An arginine at the start of a helix is the landmark of this site on the target, an ABM domain-containing protein from Alphaproteobacteria. Beside it, the helix and neighbouring strands form a largely hydrophobic patch, edged with more charged side chains. The binder is a 69-residue minibinder. Every structure and outcome here is computed, so binding is predicted and never measured.

Target sequence: MAIMMISDVAGQSVEGYERVLETVQPHYADAQGFLMHSAHATEGGWRIVEVWESREDAGRFFAQHVAPNLPKGIQPKARFESLHTLVRR

Starting binder: MEEVEELIVAIYEGEDTEIITREDLERIYKFLYPDGDLSILDGMDRIQIIDFLRFAFHEDMEEIAKEMQ

Predicted starting complex, target first:
């Protein structure tokens, strides 16, 4: 069952987000369980919304590729919600 | 049992994690996710495992930290 990941990244800027994405994006193609990545600015920083096959797949990807490239002092906090339905193009 | 929950609180609160060993982190993972496969941690070092746990099990750790206060 697919799972939705919602991660609020307090203090992240558009430039910071794009810098991380530039480094991380090539790894999505081979990421176990990856289905979708989206993101938008929030008043306090940035919000990442992803869909994965499991929370451990998302967590592994985060630890291996995202965390090493985050600005010092930025610690995203994720919550996960099971998806009843996922329809993709 | 109580020791694992104390380690979880230390990780969640960001306190001195330098003494937390890889063996401890594996115990924490199995505590938070008993059905999980430890092989998910293969290839991760201690810091990566800490980042993994904080990210993937944030809400679980938060609940435990609140219960122990």
């Amino acid at each position: 069952m697919a799972i939705m990941m919602i991660s609020d990244v307090a203090g992240q800027s558009v430039e910071g987000y794009e810098r991380v994405l530039e480094t991380v994006q090539p790894h999505y193609a081979d990421a176990q369980g990856f289905l979708m990545h989206s993101a938008h600015a929030t008043e306090g920083g940035w919000r990442i919304v992803e869909v994965w096959e499991s929370r451990e797949d998302a967590g592994r990807f985060f630890a291996q590729h995202v965390a090493p490239n985050l600005p010092k002092g930025i610690q995203p906090k994720a919550r996960f919600e099971s998806l009843h339905t996922l329809v993709r193009r | 049992m109580e020791e694992v929950e104390e380690l979880i609180v230390a990780i969640y609160e960001g306190e001195d994690t330098e003494i937390i060993t890889r063996e401890d982190l594996e115990r924490i993972y199995k505590f938070l996710y008993p059905d999980g496969d430890l092989s998910i941690l293969d290839g991760m070092d201690r810091i990566q495992i800490i980042d993994f746990l904080r990210f993937a099990f944030h809400e679980d750790m938060e609940e435990i930290a609140k219960e122990m206060q």

That arginine is the target's Arg55. In the starting model it forms a salt bridge with binder Asp60, hydrogen-bonds to the backbone of Ala56 and lies against Phe57, all on the binder's third helix. From the same helix, Phe52 and Phe55 face the target's helix and hydrophobic patch, while His58 and Glu59 reach a target strand. Binder loop residues Tyr33, Ile40, Asp42 and Met44 gather around target Glu56 and Arg60. Each candidate makes one change to the running best, initially this design.

## Candidate 1: R54K

For the R54K variant, predicted binding comes out level with the running best. Binder Arg54, on the third helix, only grazes Gln75 in a target loop, and lysine keeps the positive charge without finding a lasting partner. That faint contact seems to be worth little. Arg54 stays.

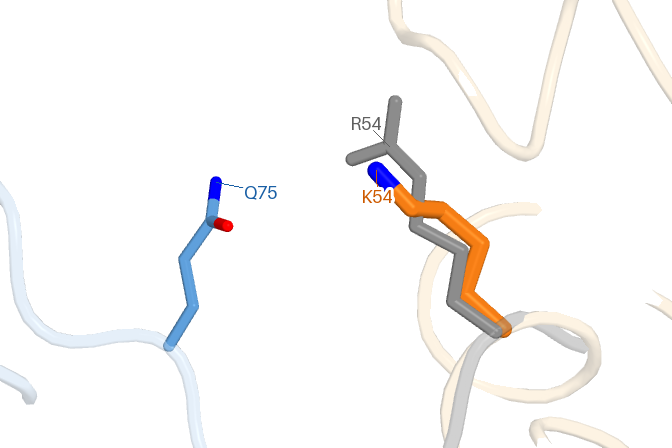
R54K beside target Gln75, with the old side chain in gray, the new one in orange and target residues in blue. Here and below, any dashes link polar atoms that lie close in one sampled model; the text counts only contacts that most of the models share.

## Candidate 2: I40L

I'd call I40L a predicted loser for binding the target. At this binder loop position, leucine rests on target Glu56 and Arg60 just as isoleucine does, but binder Phe52 loses both residues. Binder Phe55 also trades target Phe80 for Pro76, and binder Met44 picks up Ala63. Moving the side chain's branch point may disturb how the neighbouring residues sit, so Ile40 is retained.

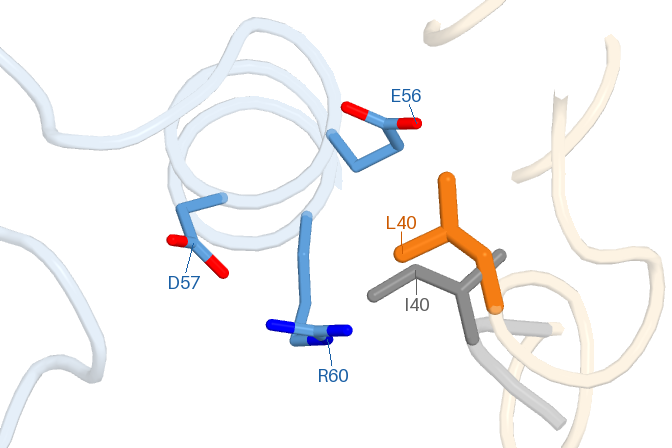
I40L with target Glu56, Asp57 and Arg60.

## Candidate 3: E59Q

E59Q is binding-neutral in the model. Binder Glu59 lies against Arg79 on the target strand, and glutamine does the same. An acid next to an arginine suggests a charge pair, but the modelled contact is simple packing, which an amide of similar size can supply. The change is not kept.

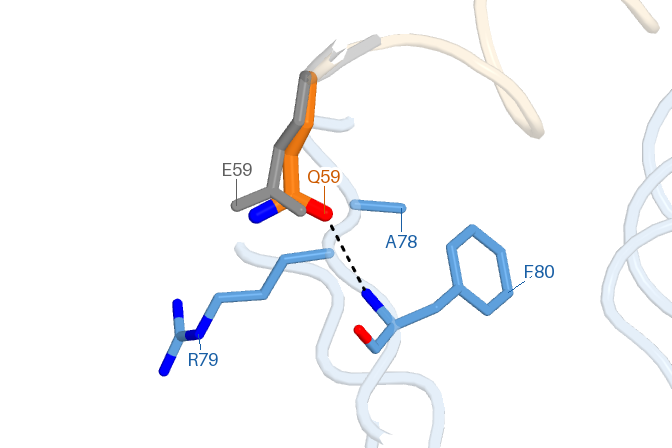
E59Q with target Ala78, Arg79 and Phe80.

## Candidate 4: M68L

Predicted engagement of the target holds steady with M68L. Near the end of the binder's third helix, neither methionine nor leucine makes a stable contact with the target. Binder Phe52 loses its contact with target Arg60, apparently at no cost. The running best keeps Met68.

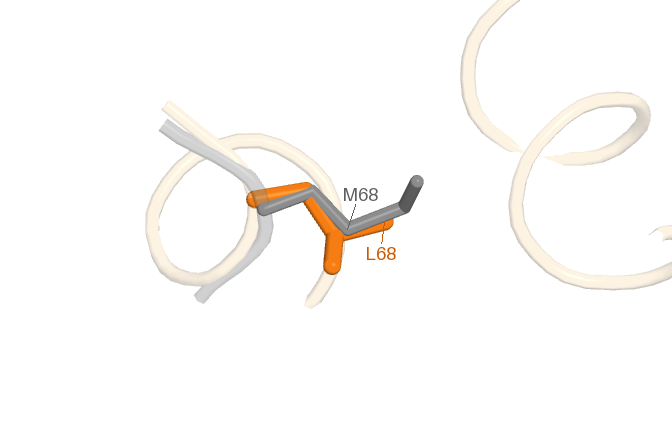
M68L, with no target residue near enough to be drawn.

## Candidate 5: E59D

With E59D, computed binding is essentially unaffected. The shorter acid only brushes target Ala78 and Arg79, where glutamate rests against Arg79, and binder Phe55 slips off target Phe80. Close packing at binder position 59 looks dispensable, though giving it up gains nothing. Glu59 remains.

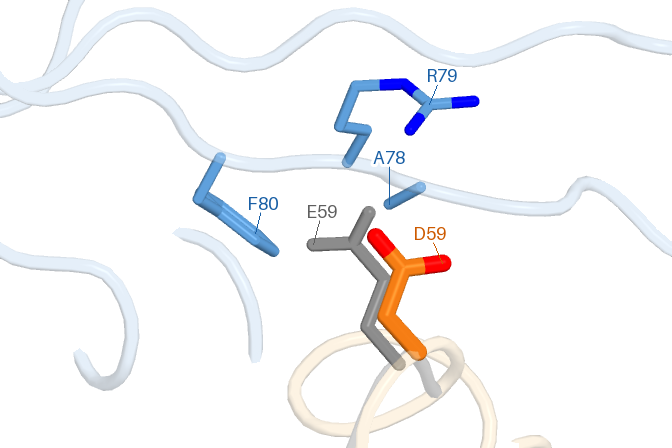
E59D alongside target Ala78, Arg79 and Phe80.

## Candidate 6: F55W

For the F55W variant, the predicted result is a large loss relative to the running best. Binder Phe55 sits in the hydrophobic patch formed by target Met5, Gly59, Phe62, Ala78 and Phe80. Tryptophan keeps these, adds Ala58, Pro76 and Lys77, and makes a backbone-to-backbone hydrogen bond with Ala78.

Elsewhere, binder Phe52 leaves target Glu56 and Arg60, binder Met44 moves from Arg60 to Ala63, and binder Ile40 reaches Gly59. My inference is that the bulkier indole fits only by displacing the rest of the interface, so touching more of the target need not mean fitting it better. Phe55 stays.

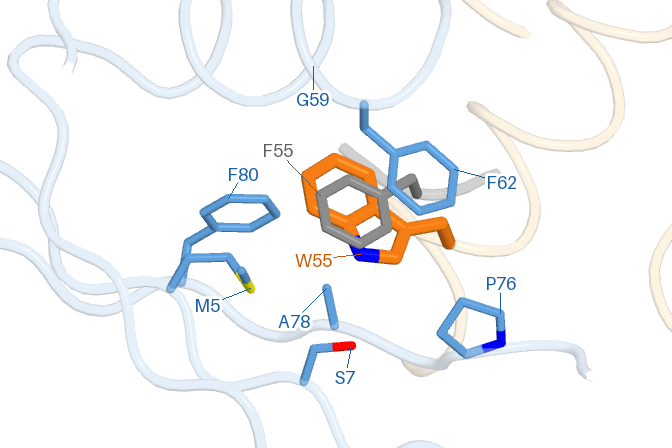
F55W among target Met5, Ser7, Gly59, Phe62, Pro76, Ala78 and Phe80.

## Candidate 7: D51S

I'd call D51S neutral for predicted binding. Asp51, on the binder's third helix, touches target Ala63 and Ala67, while the smaller serine reaches only Ala63. Alanine side chains offer a carboxylate no polar partner, which may be why the charge is not missed. The change is set aside.

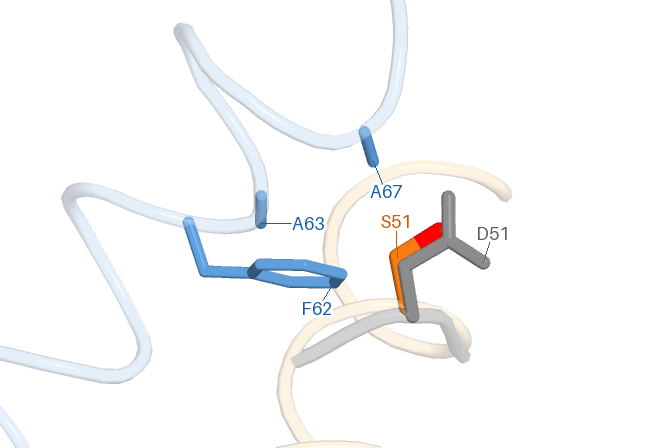
D51S with target Phe62, Ala63 and Ala67.

## Candidate 8: F52Y

F52Y is a large loss for predicted binding. Binder Phe52 lies along the target helix at Glu56, Gly59 and Arg60, where the glycine's lack of a side chain lets a ring come close. Tyrosine sits on Gly59 and Phe62 instead, and the binder's pose shifts.

Binder Ile40 loses target Glu56, and binder Asp51 loses Ala67. Binder Met44 trades Arg60 for Ala63, while binder Phe55 gains Pro76 and Lys77. The likely trouble is the added hydroxyl, which needs both room and a hydrogen-bonding partner in a snug spot. Phe52 is retained.

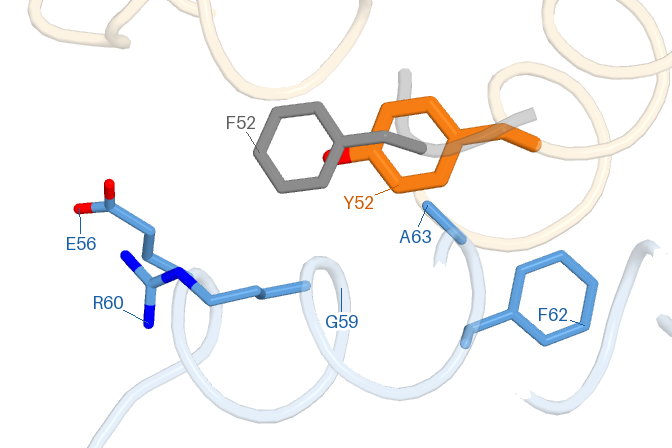
F52Y with target Glu56, Gly59, Arg60, Phe62 and Ala63.

## Candidate 9: E59K

Modelled engagement of the target persists unchanged with E59K. Lysine leans on target Arg79 as glutamate does, despite the reversed charge, and binder Phe52 again lets go of target Arg60. With acidic, neutral and basic residues all equivalent, binder position 59 appears indifferent to charge. Glu59 stays.

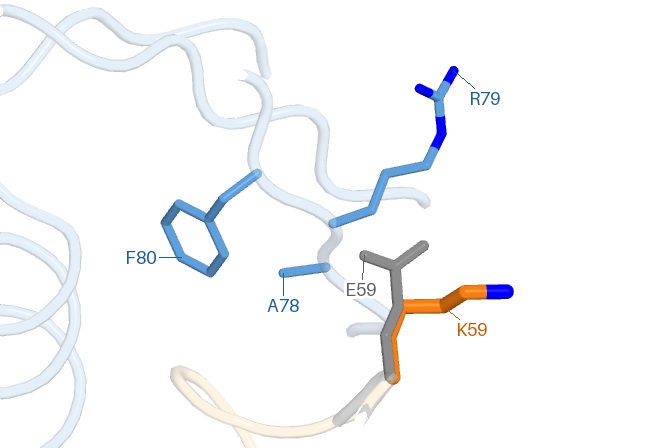
E59K next to target Ala78, Arg79 and Phe80.

## Candidate 10: R54I

On the matter of R54I, predicted binding suffers. Isoleucine, like arginine, only skims target Gln75. Binder Phe55 trades target Phe80 for Pro76, and binder Phe52 loses Arg60, while binder His58 gains packing and a hydrogen bond to the backbone of Ala78. A hydrophobic, beta-branched residue may be poorly suited to this edge of the binder helix, though the contacts don't settle the cause. The change is dropped.

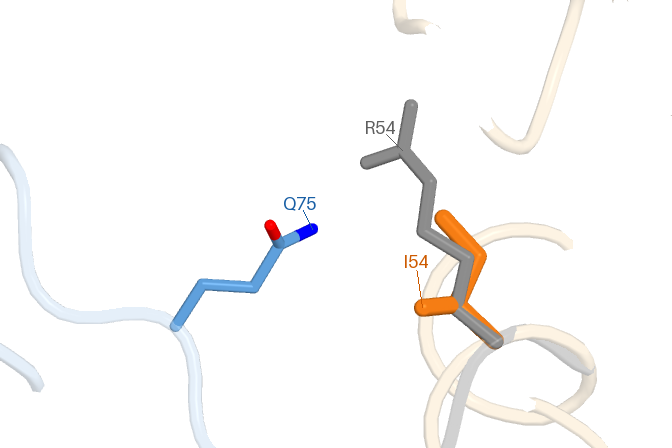
R54I beside target Gln75.

## Candidate 11: R54E

The R54E variant is computed to bind on a par with the running best. Glutamate keeps the same glancing contact with target Gln75, and the other contacts hold. Either sign of charge is evidently tolerated at binder position 54. Arg54 remains.

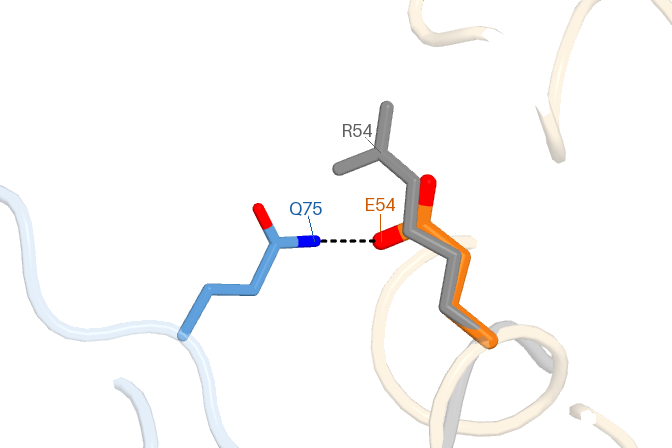
R54E near target Gln75.

## Candidate 12: D60E

I'd call D60E a predicted winner for binding the target. Binder Asp60 forms a salt bridge with target Arg55, and glutamate keeps it. The only difference elsewhere is that binder Phe52 loses target Arg60, so no new contact accounts for the gain. Glutamate is longer and generally more comfortable in a helix than aspartate, which may steady this stretch of the binder. D60E enters the running best.

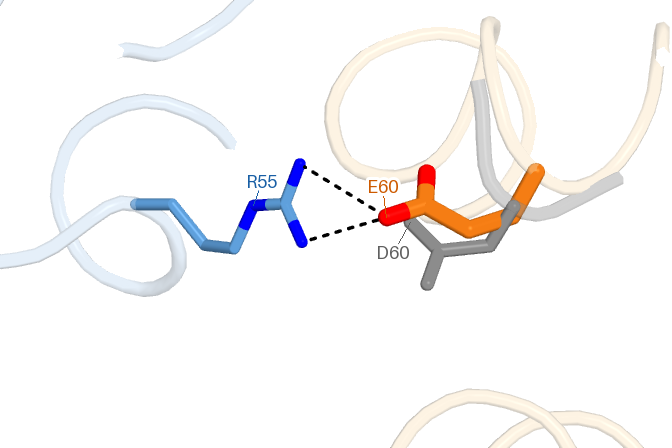
D60E with target Arg55.

## Candidate 13: A56M

A56M is a loss for modelled binding. Binder Ala56 hydrogen-bonds through its backbone to target Arg55. Methionine preserves that bond and adds packing against Arg55 and Glu56, but binder Phe52 moves from Glu56 to Arg60. Binder Asp51 also loses target Ala63, while binder Phe55 gains Gly59. The long side chain probably crowds a place where the two helices approach closely. Ala56 stays.

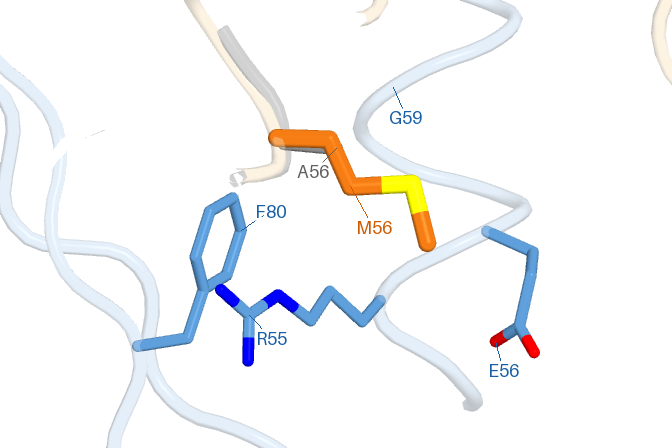
A56M with target Arg55, Glu56, Gly59 and Phe80.

## Candidate 14: R54Q

Predicted engagement of the target wanes with R54Q. Glutamine gives up the light touch on target Gln75, and binder Phe55 loses target Phe80. Neither explains the result alone, since R54K and E59D each show one of these losses without penalty. The charged substitutes at position 54 hold level and the uncharged ones fall, so charge may matter here for reasons the contacts don't reveal. Arg54 is retained.

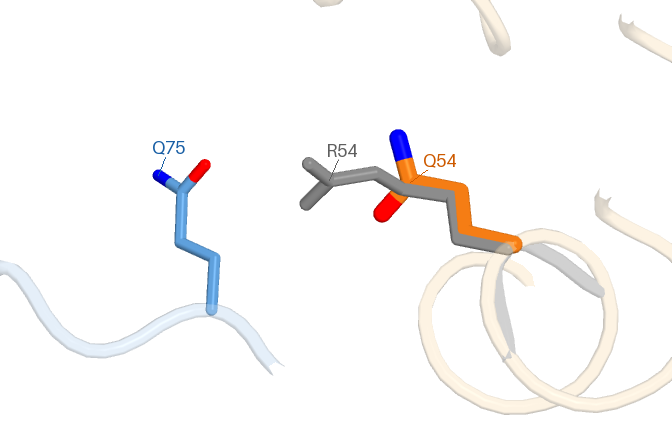
R54Q and target Gln75.

## Candidate 15: H58Y

With H58Y, computed binding improves. Binder His58 rests against Lys77 on the target strand, and tyrosine keeps that partner with no other contacts altered. The larger aromatic ring plausibly covers the lysine's hydrocarbon chain better and may interact favorably with its positive charge. H58Y joins D60E in the running best.

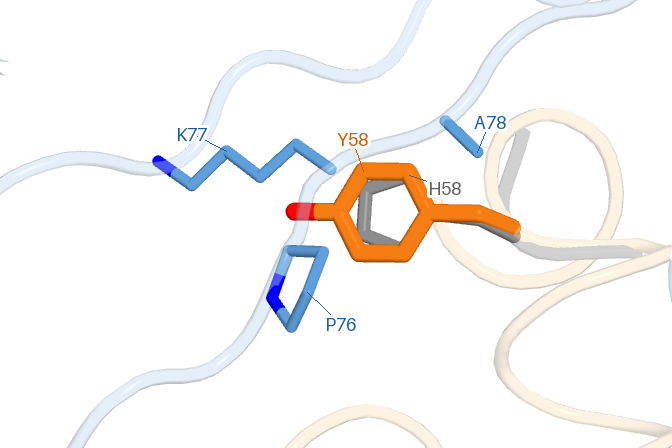
H58Y with target Pro76, Lys77 and Ala78.

## Candidate 16: D51N

For the D51N variant, the prediction is parity with the running best. Asparagine has nearly the shape of aspartate and touches the same target residues, Ala63 and Ala67. As with serine, binder position 51 seems to manage equally well without its charge. Asp51 stays.

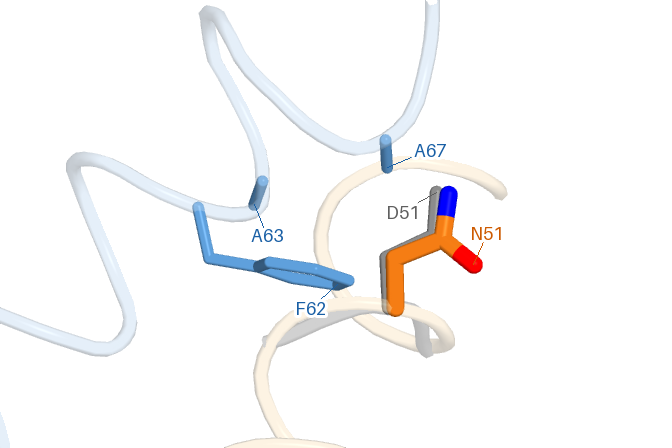
D51N beside target Phe62, Ala63 and Ala67.

## Candidate 17: Y33M

I'd call Y33M neutral for modelled binding. Tyr33, in a binder loop, both packs against target Glu56 and hydrogen-bonds to it, whereas methionine only packs. Binder Ile40 stops packing against target Arg60, but its backbone and that of binder Asp42 gain hydrogen bonds to the arginine. Either these compensate or the tyrosine's bond contributes little. The change is not carried forward.

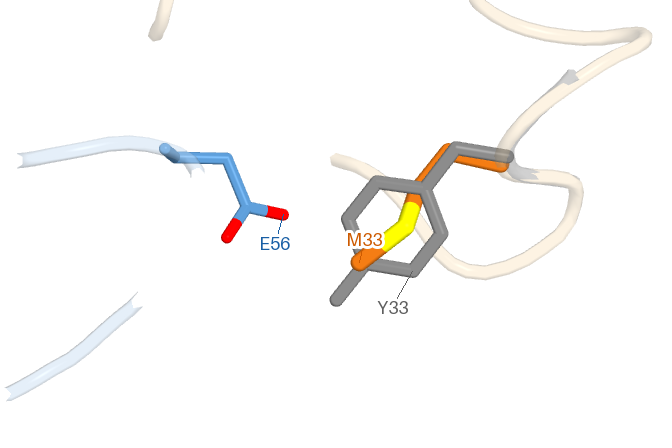
Y33M with target Glu56.

## Candidate 18: E60K

E60K is predicted to be binding-neutral. Lysine abandons the salt bridge with target Arg55 and finds no lasting contact, while binder Ala56 now packs against that arginine. The salt bridge is therefore not essential in the model. Lysine and glutamate are both long and helix-friendly, which fits the idea that D60E helps through the binder's own helix, without proving it. Glu60 remains.

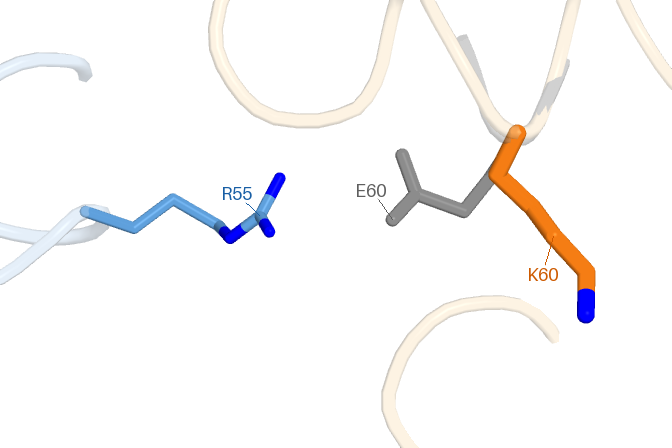
E60K beside target Arg55.

## The resulting design

The overall best is H58Y/D60E. It is predicted to bind far better than the starting design, and its interface is modelled with confidence.

Final binder: MEEVEELIVAIYEGEDTEIITREDLERIYKFLYPDGDLSILDGMDRIQIIDFLRFAFYEEMEEIAKEMQ

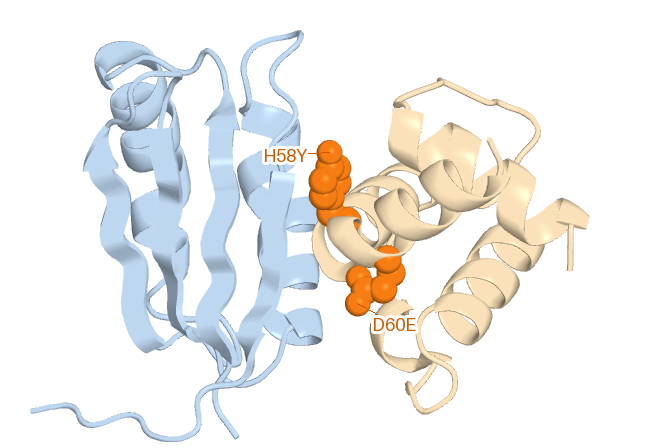
The whole final complex, with the target in pale blue, the binder in pale orange and the side chains that differ from the start as orange spheres.

## What this target wants

The predictions favor phenylalanine at binder positions 52 and 55, which appear to carry the interface. In the final model, Phe52 lies on target Glu56 and Gly59, and Phe55 sits among target Met5, Ser7, Phe62, Pro76, Ala78 and Phe80. The enlargements tried, tyrosine at 52 and tryptophan at 55, bring the heaviest predicted losses and are the main things to avoid.

Around this core, the predictions favor a small residue at binder position 56, whose backbone bonds to target Arg55, and isoleucine over leucine at 40, against target Glu56 and Arg60. Binder Phe57 and Met44 also touch the target but are untested. The predicted gains come at the rim, from tyrosine at 58 against target Lys77 and from a longer, helix-friendly residue at 60, where glutamate beats aspartate and lysine matches glutamate.

At binder position 54, the predictions favor a charged side chain of either sign over isoleucine or glutamine. Positions 33, 51, 59 and 68 tolerate the substitutions tried. Extra contacts are a poor guide at this site: the bulkier residues at 55 and 56 touch more of the target, yet both unsettle Phe52 and lower predicted binding.